The target was a DUF2795 domain-containing protein from Cupriavidus: MANDKRPQGNPRPDRWDPDALGQALRGLDYPATRGALISTARDNAADDAIVDALMGIPEQNYRNAAEVSEAVARQLGA

The starting design was an 85-residue minibinder: SESVAEAVRRLFGGKLSERQIQTLIEDFSQGEPLARVIREAARKGLSPEEVIKALRKAAKEHRGDKASSILLGAAAYALKDALAN

Computed backbone of the complex, before any changes:
């Protein structure tokens, strides 16, 4: 396999993972602070959109995945 | 039409604790298209695993709208976590 990049003019749309938040937060222990969420997402090489959303959610202890999902949804809808 | 709360209870009543049900209702009530997928899943009588798959399929269908896609995938993540306890 060659290591050259494709030319500019990106011939394919970006691939999208329907489990993007779940993959970003794999290995996370709840409860978790916003800082832990961001740190975990960066460690897992999460999409910039995920990291950006996490940076915008309220600073609080998140007890479970549903609370994070709600906060991210609110951030993305704003 | 059926509320998100009624849909969640029909899909997951007796399968999840009341606390888990309430948490999912709050998450899934954040807006469309998430509420639509959940109401449709309840109407079809989908199993919990089928609901997760439906949410992930919807996330993929909305890939041109990154915010909606992330939202739908996040709901699948939240539901998968709730079912695993």
């Amino acid at each position: 396999m060659a290591n050259d990049k494709r030319p500019q003019g990106n011939p394919r749309p970006d691939r999208w993972d329907p489990d993007a938040l779940g993959q970003a937060l794999r290995g996370l222990d709840y409860p978790a602070t916003r800082g832990a969420l961001i740190s975990t997402a960066r460690d897992n090489a999460a999409d910039d959109a995920i990291v950006d959303a996490l940076m915008g959610i309220p600073e609080q202890n998140y007890r479970n995945a549903a609370e994070v999902s709600e906060a991210v949804a609110r951030q993305l809808g704003a | 039409s059926e509320s998100v709360a009624e849909a969640v209870r029909r899909l997951f009543g007796g399968k999840l604790s009341e606390r888990q049900i309430q948490t999912l209702i709050e998450d899934f009530s954040q807006g469309e298209p998430l509420a639509r997928v959940i109401r449709e899943a309840a109407r079809k009588g989908l199993s919990p695993e089928e609901v997760i798959k439906a949410l992930r399929k919807a996330a993929k269908e909305h890939r041109g709208d990154k915010a909606s896609s992330i939202l739908l995938g996040a709901a699948a993540y939240a539901l998968k976590d709730a079912l695993a306890n």

The site ran from a target loop bearing Trp16, Pro18 and Asp19, past the hydrophobic Leu21, Leu25 and Ile50, to a helix spanning Ala65 to Leu76. The binder's fifth helix lay across this surface, with its fourth helix beside the loop and its second against the target helix. All structures and changes in binding described here were predicted by calculation, and none was measured. Each variant was compared with the parent sequence, meaning the best design up to that point.

## Variant 1: K66H and A78V

Binder Lys66 had rested against target Trp16 and Ala49 and formed a salt bridge with Asp47, while binder Ala78 touched target Ala66. The pair was strongly disfavored by the calculation, which found no reliable binding mode. Histidine lacks lysine's reach and dependable charge, and valine may have crowded a close helix contact; either could have been responsible.

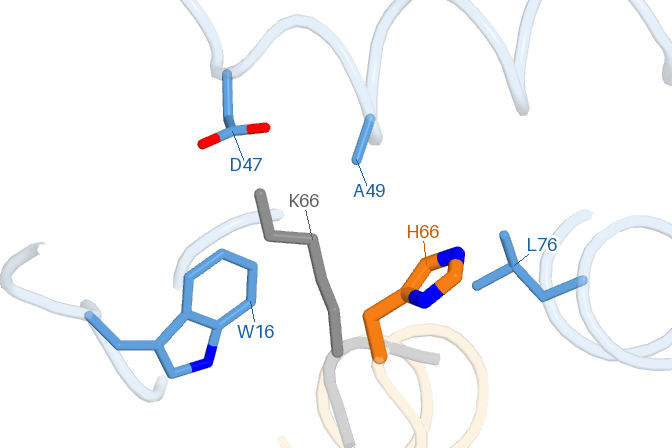
K66H is overlaid on the parent's pose near target Trp16, Asp47, Ala49 and Leu76, with the old side chain gray, the new one orange and target residues blue. The close-ups each come from a single predicted structure, whose polar contacts are dashed; the text goes by what most predictions agree on, which may be fewer bonds.

## Variant 2: A59E and K66V

Binder Ala59 had touched target Pro18, and Lys66 had paired with target Asp47. Together the mutations were predicted to impair binding severely, leaving the complex uncertain. Valine could not have kept the salt bridge, but this variant did not separate that loss from the glutamate's effect.

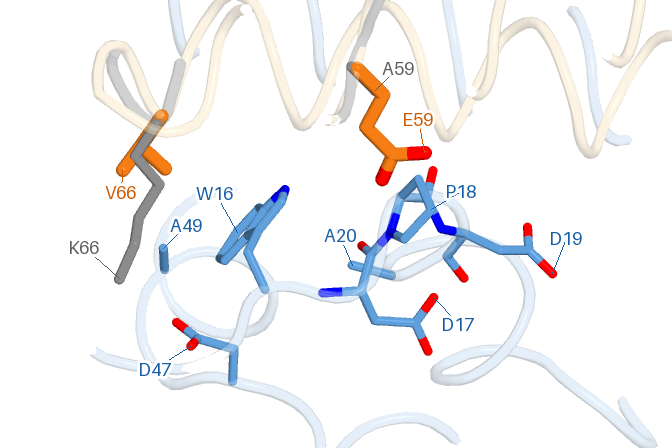
K66V and A59E are overlaid on the parent's pose beside target residues Trp16 to Ala20, Asp47 and Ala49.

## Variant 3: Y77N and A78Y

Binder Tyr77 had lain against target Leu21, Gly22, Leu25 and Ala65 and hydrogen-bonded to Tyr30; its neighbor Ala78 met target Ala66. The calculation heavily disfavored the variant and could not place it convincingly. Removing a well-fitted ring and adding bulk next door were both plausible causes.

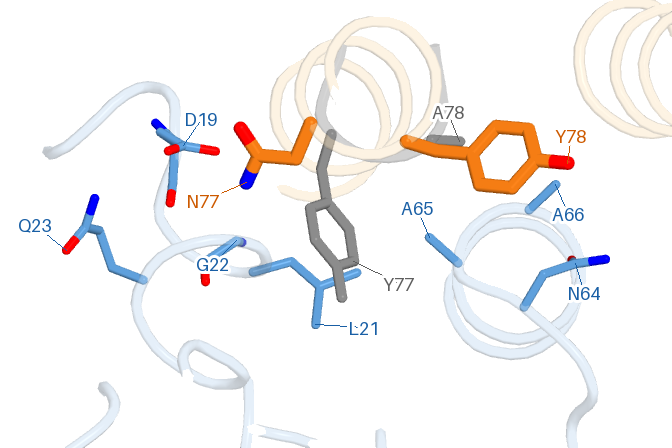
Y77N and A78Y are overlaid on the parent's pose near target Leu21, Gly22, Ala65 and Ala66.

## Variant 4: R56K

Binder Arg56, in the fourth helix, had contacted target Pro18 and formed a salt bridge with Asp19. The mutation was predicted to diminish binding. Lysine kept both interactions, yet binder Lys66 lost its packing with target Trp16, and binder Ser69 its hydrogen bond to that residue. Arginine's longer reach and flat guanidinium group may have held the loop in better register.

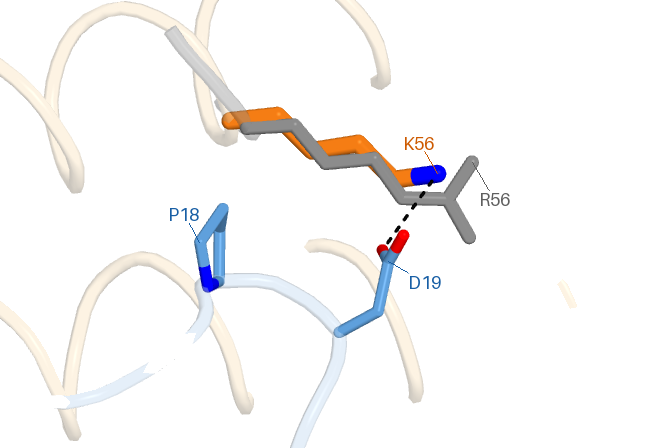
R56K is shown with target Pro18 and Asp19.

## Variant 5: R56G

Here glycine replaced the binder arginine that had engaged target Pro18 and Asp19. It was strongly disfavored by the calculation, and no dependable pose emerged. Glycine offers neither charge nor side-chain packing, and it may also have loosened the helix.

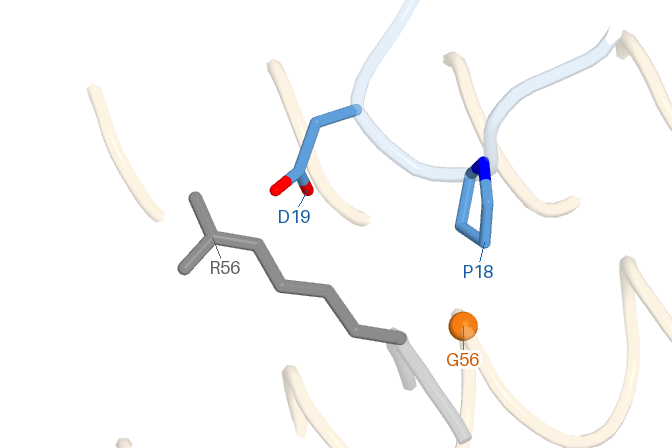
R56G is overlaid on the parent's pose beside target Pro18 and Asp19.

## Variant 6: L71A and Y77Q

Binder Leu71 had contacted target Ala73, and Tyr77 had covered the patch around target Leu21 and Leu25. The combination was predicted to diminish binding greatly, and the docking became uncertain. Both mutations stripped hydrophobic surface from the fifth helix, so neither could be blamed alone.

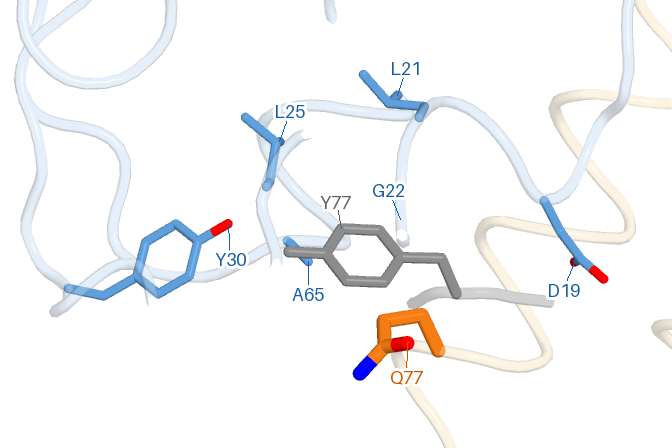
Y77Q is overlaid on the parent's pose near target Leu21, Gly22, Leu25, Tyr30 and Ala65.

## Variant 7: R56L

Leucine took the place of binder Arg56, the partner of target Pro18 and Asp19. The calculation strongly disfavored it and settled on no trustworthy arrangement. Because leucine suits helices and could pack against proline, the result suggested that this position needed positive charge as well as bulk.

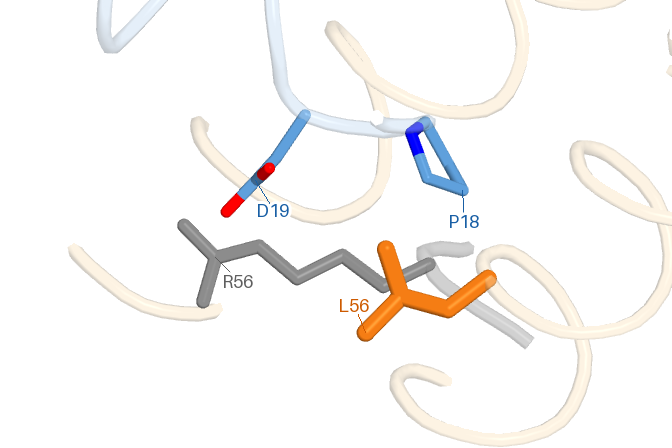
R56L is overlaid on the parent's pose next to target Pro18 and Asp19.

## Variant 8: R19Q and D27L

In the binder's second helix, Arg19 had sat near the like-charged target Arg63, and Asp27 had touched and hydrogen-bonded to target Ser69. The pair was predicted to boost binding greatly and became the parent sequence. Gln19 made no persistent target contact, while Leu27 packed against target Ser69 and Glu70. The gain may have come from added packing or from relieving repulsion, both at target Arg63 and near the acidic Glu70. Neither mutation was tried alone.

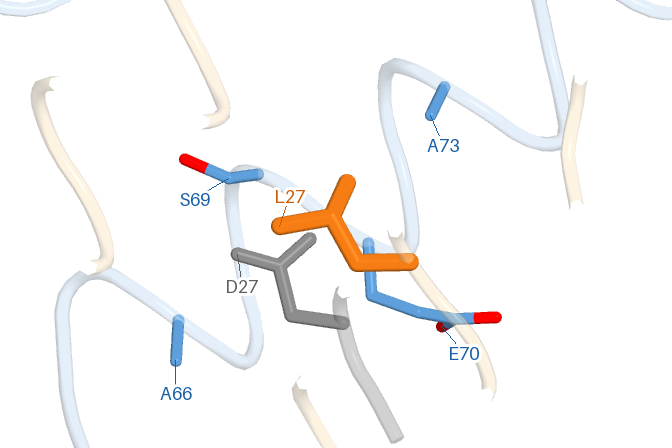
D27L is shown with target Ala66, Ser69, Glu70 and Ala73.

## Variant 9: L71F

In the new parent sequence, binder Leu71 lay against target Ala73 and Leu76. Phenylalanine was predicted to impair binding substantially. It kept those contacts and reached target Gly77, but binder Lys66 drew away from target Trp16, and binder Ala74 from target Leu21. The larger ring probably shifted the fifth helix out of its seat.

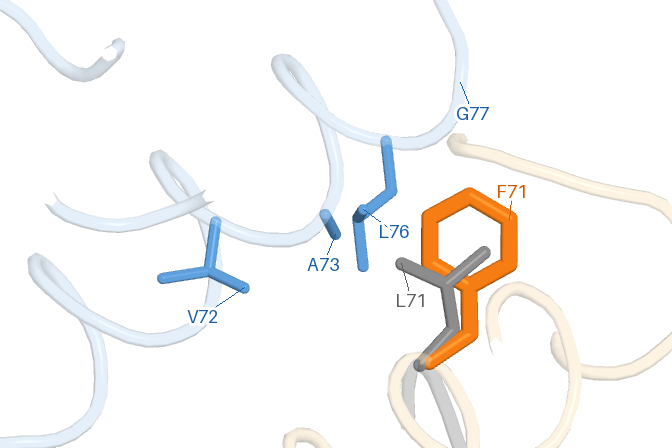
L71F is shown with target Val72, Ala73, Leu76 and Gly77.

## Variant 10: E26R and A78G

Binder Glu26 had pressed against the like-charged target Glu70, and Ala78 against target Ala66. This variant was disfavored by the calculation. Arg26 still touched Glu70 but now lay near target Arg74, exchanging one repulsion for another. Gly78 made a backbone hydrogen bond to target Ser69 but gave up the Ala66 contact, and binder Ala74 lost target Leu21. Either mutation might have accounted for the decline.

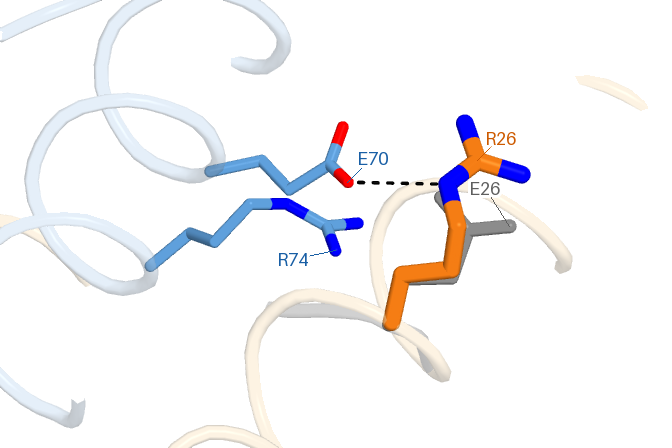
E26R is shown with target Glu70 and Arg74.

## Variant 11: T23Y and L71W

Binder Thr23 had contacted target Ala66 and Glu67, and Leu71 had met target Ala73 and Leu76. A steep drop in binding was predicted, with no credible pose. Tryptophan may have overfilled a space that already seemed tight for phenylalanine, though the tyrosine could also have interfered.

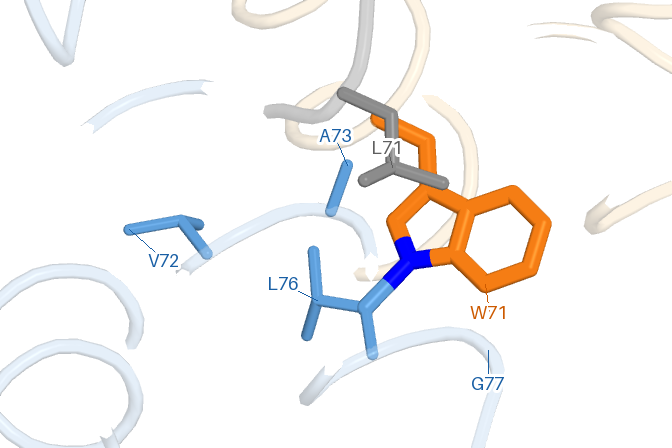
L71W is overlaid on the parent's pose near target Val72, Ala73, Leu76 and Gly77.

## Variant 12: R56K and K60R

Binder Arg56 and Lys60 had both touched target Pro18, with Arg56 also pairing with Asp19. The swap was predicted to diminish binding. Both new residues still met Pro18, but the salt bridge disappeared, as did the contact between binder Ala74 and target Leu21. An arginine one turn along apparently could not stand in for Arg56.

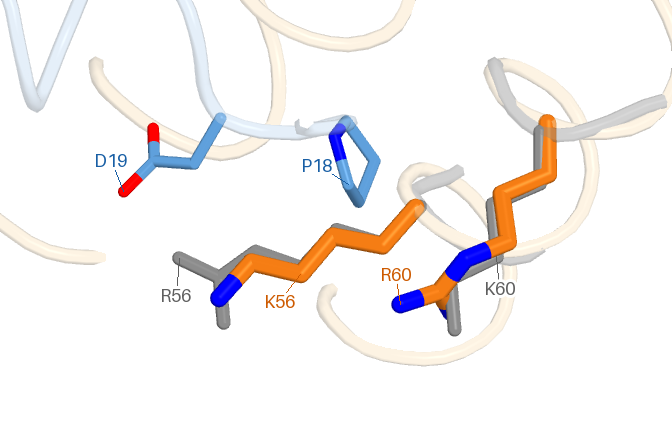
R56K and K60R are shown with target Pro18 and Asp19.

## Variant 13: A67F and I70A

Binder Ala67 had only grazed target Leu76, whereas Ile70 had nestled among target Trp16, Ile50 and Leu76. The calculation strongly disfavored this redistribution of bulk. Phe67 reached target Leu76 and Gly77, but Ala70 retained only Trp16. Binder Lys66 also lost its salt bridge, and Ala74 its contact with target Leu21. Packing at the rim seemingly could not make up for a hollow in the center.

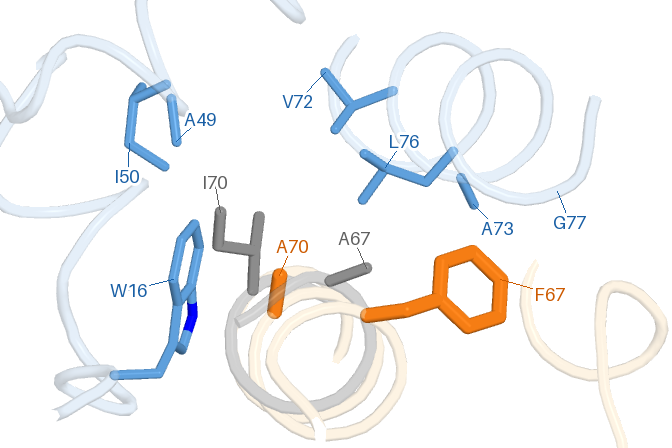
I70A and A67F are shown with target residues including Trp16, Ile50, Leu76 and Gly77.

## Variant 14: R56Q and K66F

Binder Arg56 and Lys66 had formed salt bridges with target Asp19 and Asp47, respectively, and Lys66 had also touched Trp16 and Ala49. Neutralizing both was predicted to impair binding sharply. Gln56 kept only target Pro18 and Phe66 only Ala49, while binder Lys60 lost target Pro18 and Ala74 lost target Leu21. The missing charge pairs were the likeliest cause, in unknown proportions.

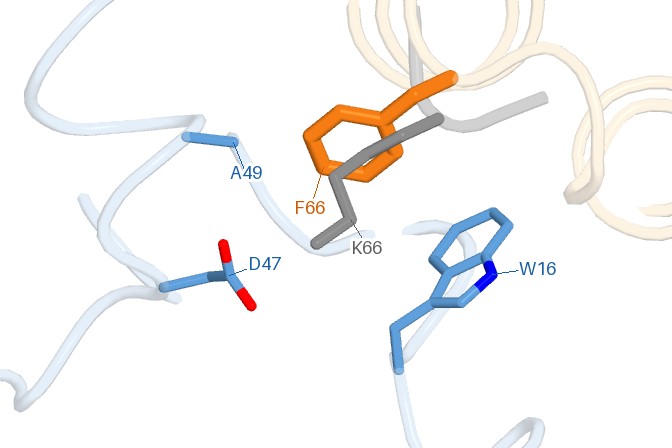
K66F is shown with target Trp16, Asp47 and Ala49.

## Variant 15: I70V

This mutation removed one carbon from binder Ile70, which had spanned target Trp16, Ile50 and Leu76. It was heavily disfavored by the calculation. Valine reached only Leu76; binder Leu71 lost that same residue, and binder Gln30 lost target Arg74. Isoleucine's full length appeared necessary to bridge the pocket, consistent with the earlier alanine variant.

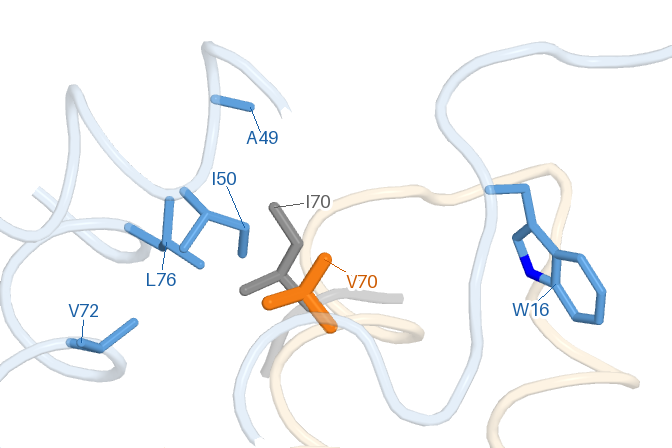
I70V is shown with target Trp16, Ala49, Ile50, Val72 and Leu76.

## Variant 16: A59E

Binder Ala59 had touched only target Pro18. Glutamate, introduced by itself, was predicted to improve binding and was carried forward. It packed against target Trp16 and Pro18 and hydrogen-bonded to Trp16 and to the backbone of Asp19 and Ala20. Binder Arg56 also gained packing with Asp19. These gains apparently outweighed the loss of binder Ala74's contact with target Leu21 and binder Asp81's hydrogen bond to the target Ala65 backbone.

A carboxylate can cap the exposed backbone NH groups where a helix begins, which may explain its fit beside an acidic loop. The result also pointed to K66V as the likelier problem in variant 2, although the parent sequence differed.

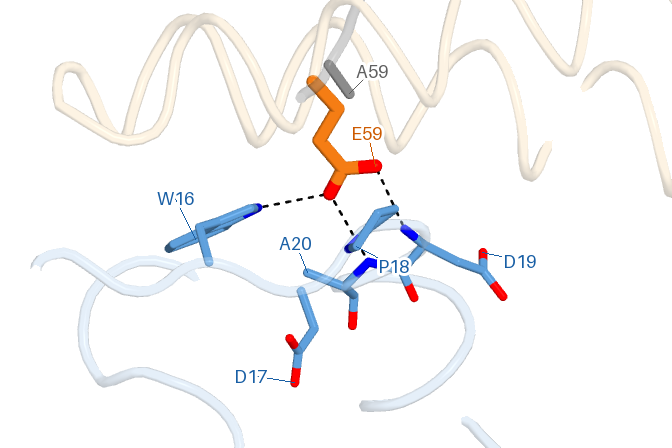
A59E is shown with target Trp16, Asp17, Pro18, Asp19 and Ala20.

## Variant 17: D81K

Binder Asp81, near the end of the fifth helix, had rested against target Ala65. The charge reversal was predicted to diminish binding drastically, and no well-defined complex remained. That modest contact did not explain so large an effect, though the start of the target helix may prefer a nearby negative charge.

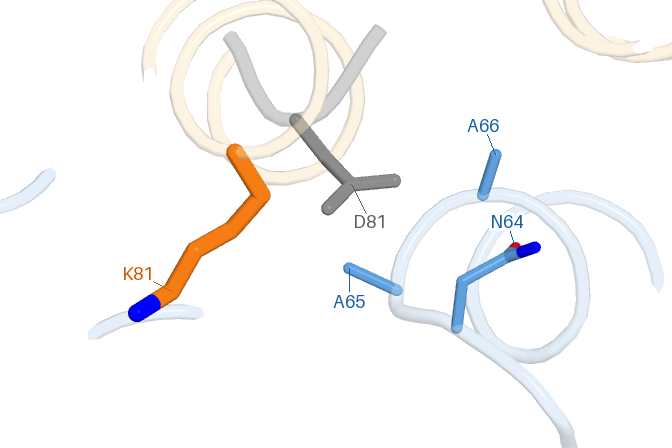
D81K is overlaid on the parent's pose near target Asn64, Ala65 and Ala66.

## The resulting design

Variant 16 was the best overall, combining R19Q, D27L and A59E: SESVAEAVRRLFGGKLSEQQIQTLIELFSQGEPLARVIREAARKGLSPEEVIKALRKAEKEHRGDKASSILLGAAAYALKDALAN

Its interface was modelled with confidence, and it was predicted to bind far better than the starting design.

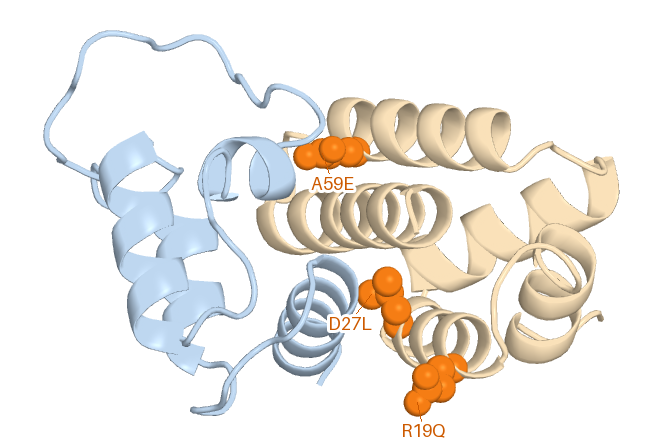
The final complex is shown with the target pale blue, the binder pale orange and the side chains that differ from the start as orange spheres.

## What the target asked of a binder

The predictions favored a closely fitted hydrophobic core on the binder's fifth helix: isoleucine at position 70, spanning target Trp16, Ile50 and Leu76, and leucine at 71, against target Ala73 and Leu76. Binder Tyr77, over target Leu21 and Leu25, and the small Ala78 also appeared worth keeping, though they were changed only in paired mutations.

Around that core, the calculation preferred binder Arg56 facing target Asp19 and, on less direct evidence, binder Lys66 facing target Asp47. It also favored glutamate at binder position 59 to meet Trp16 and the target backbone, and aspartate over lysine at 81. On the second helix, neutral Gln19 and hydrophobic Leu27 were favored as a pair.

The changes to avoid, by these predictions, were shrinking binder Ile70, putting an aromatic ring at 71, replacing Arg56 even with lysine, and reversing the charge at 81.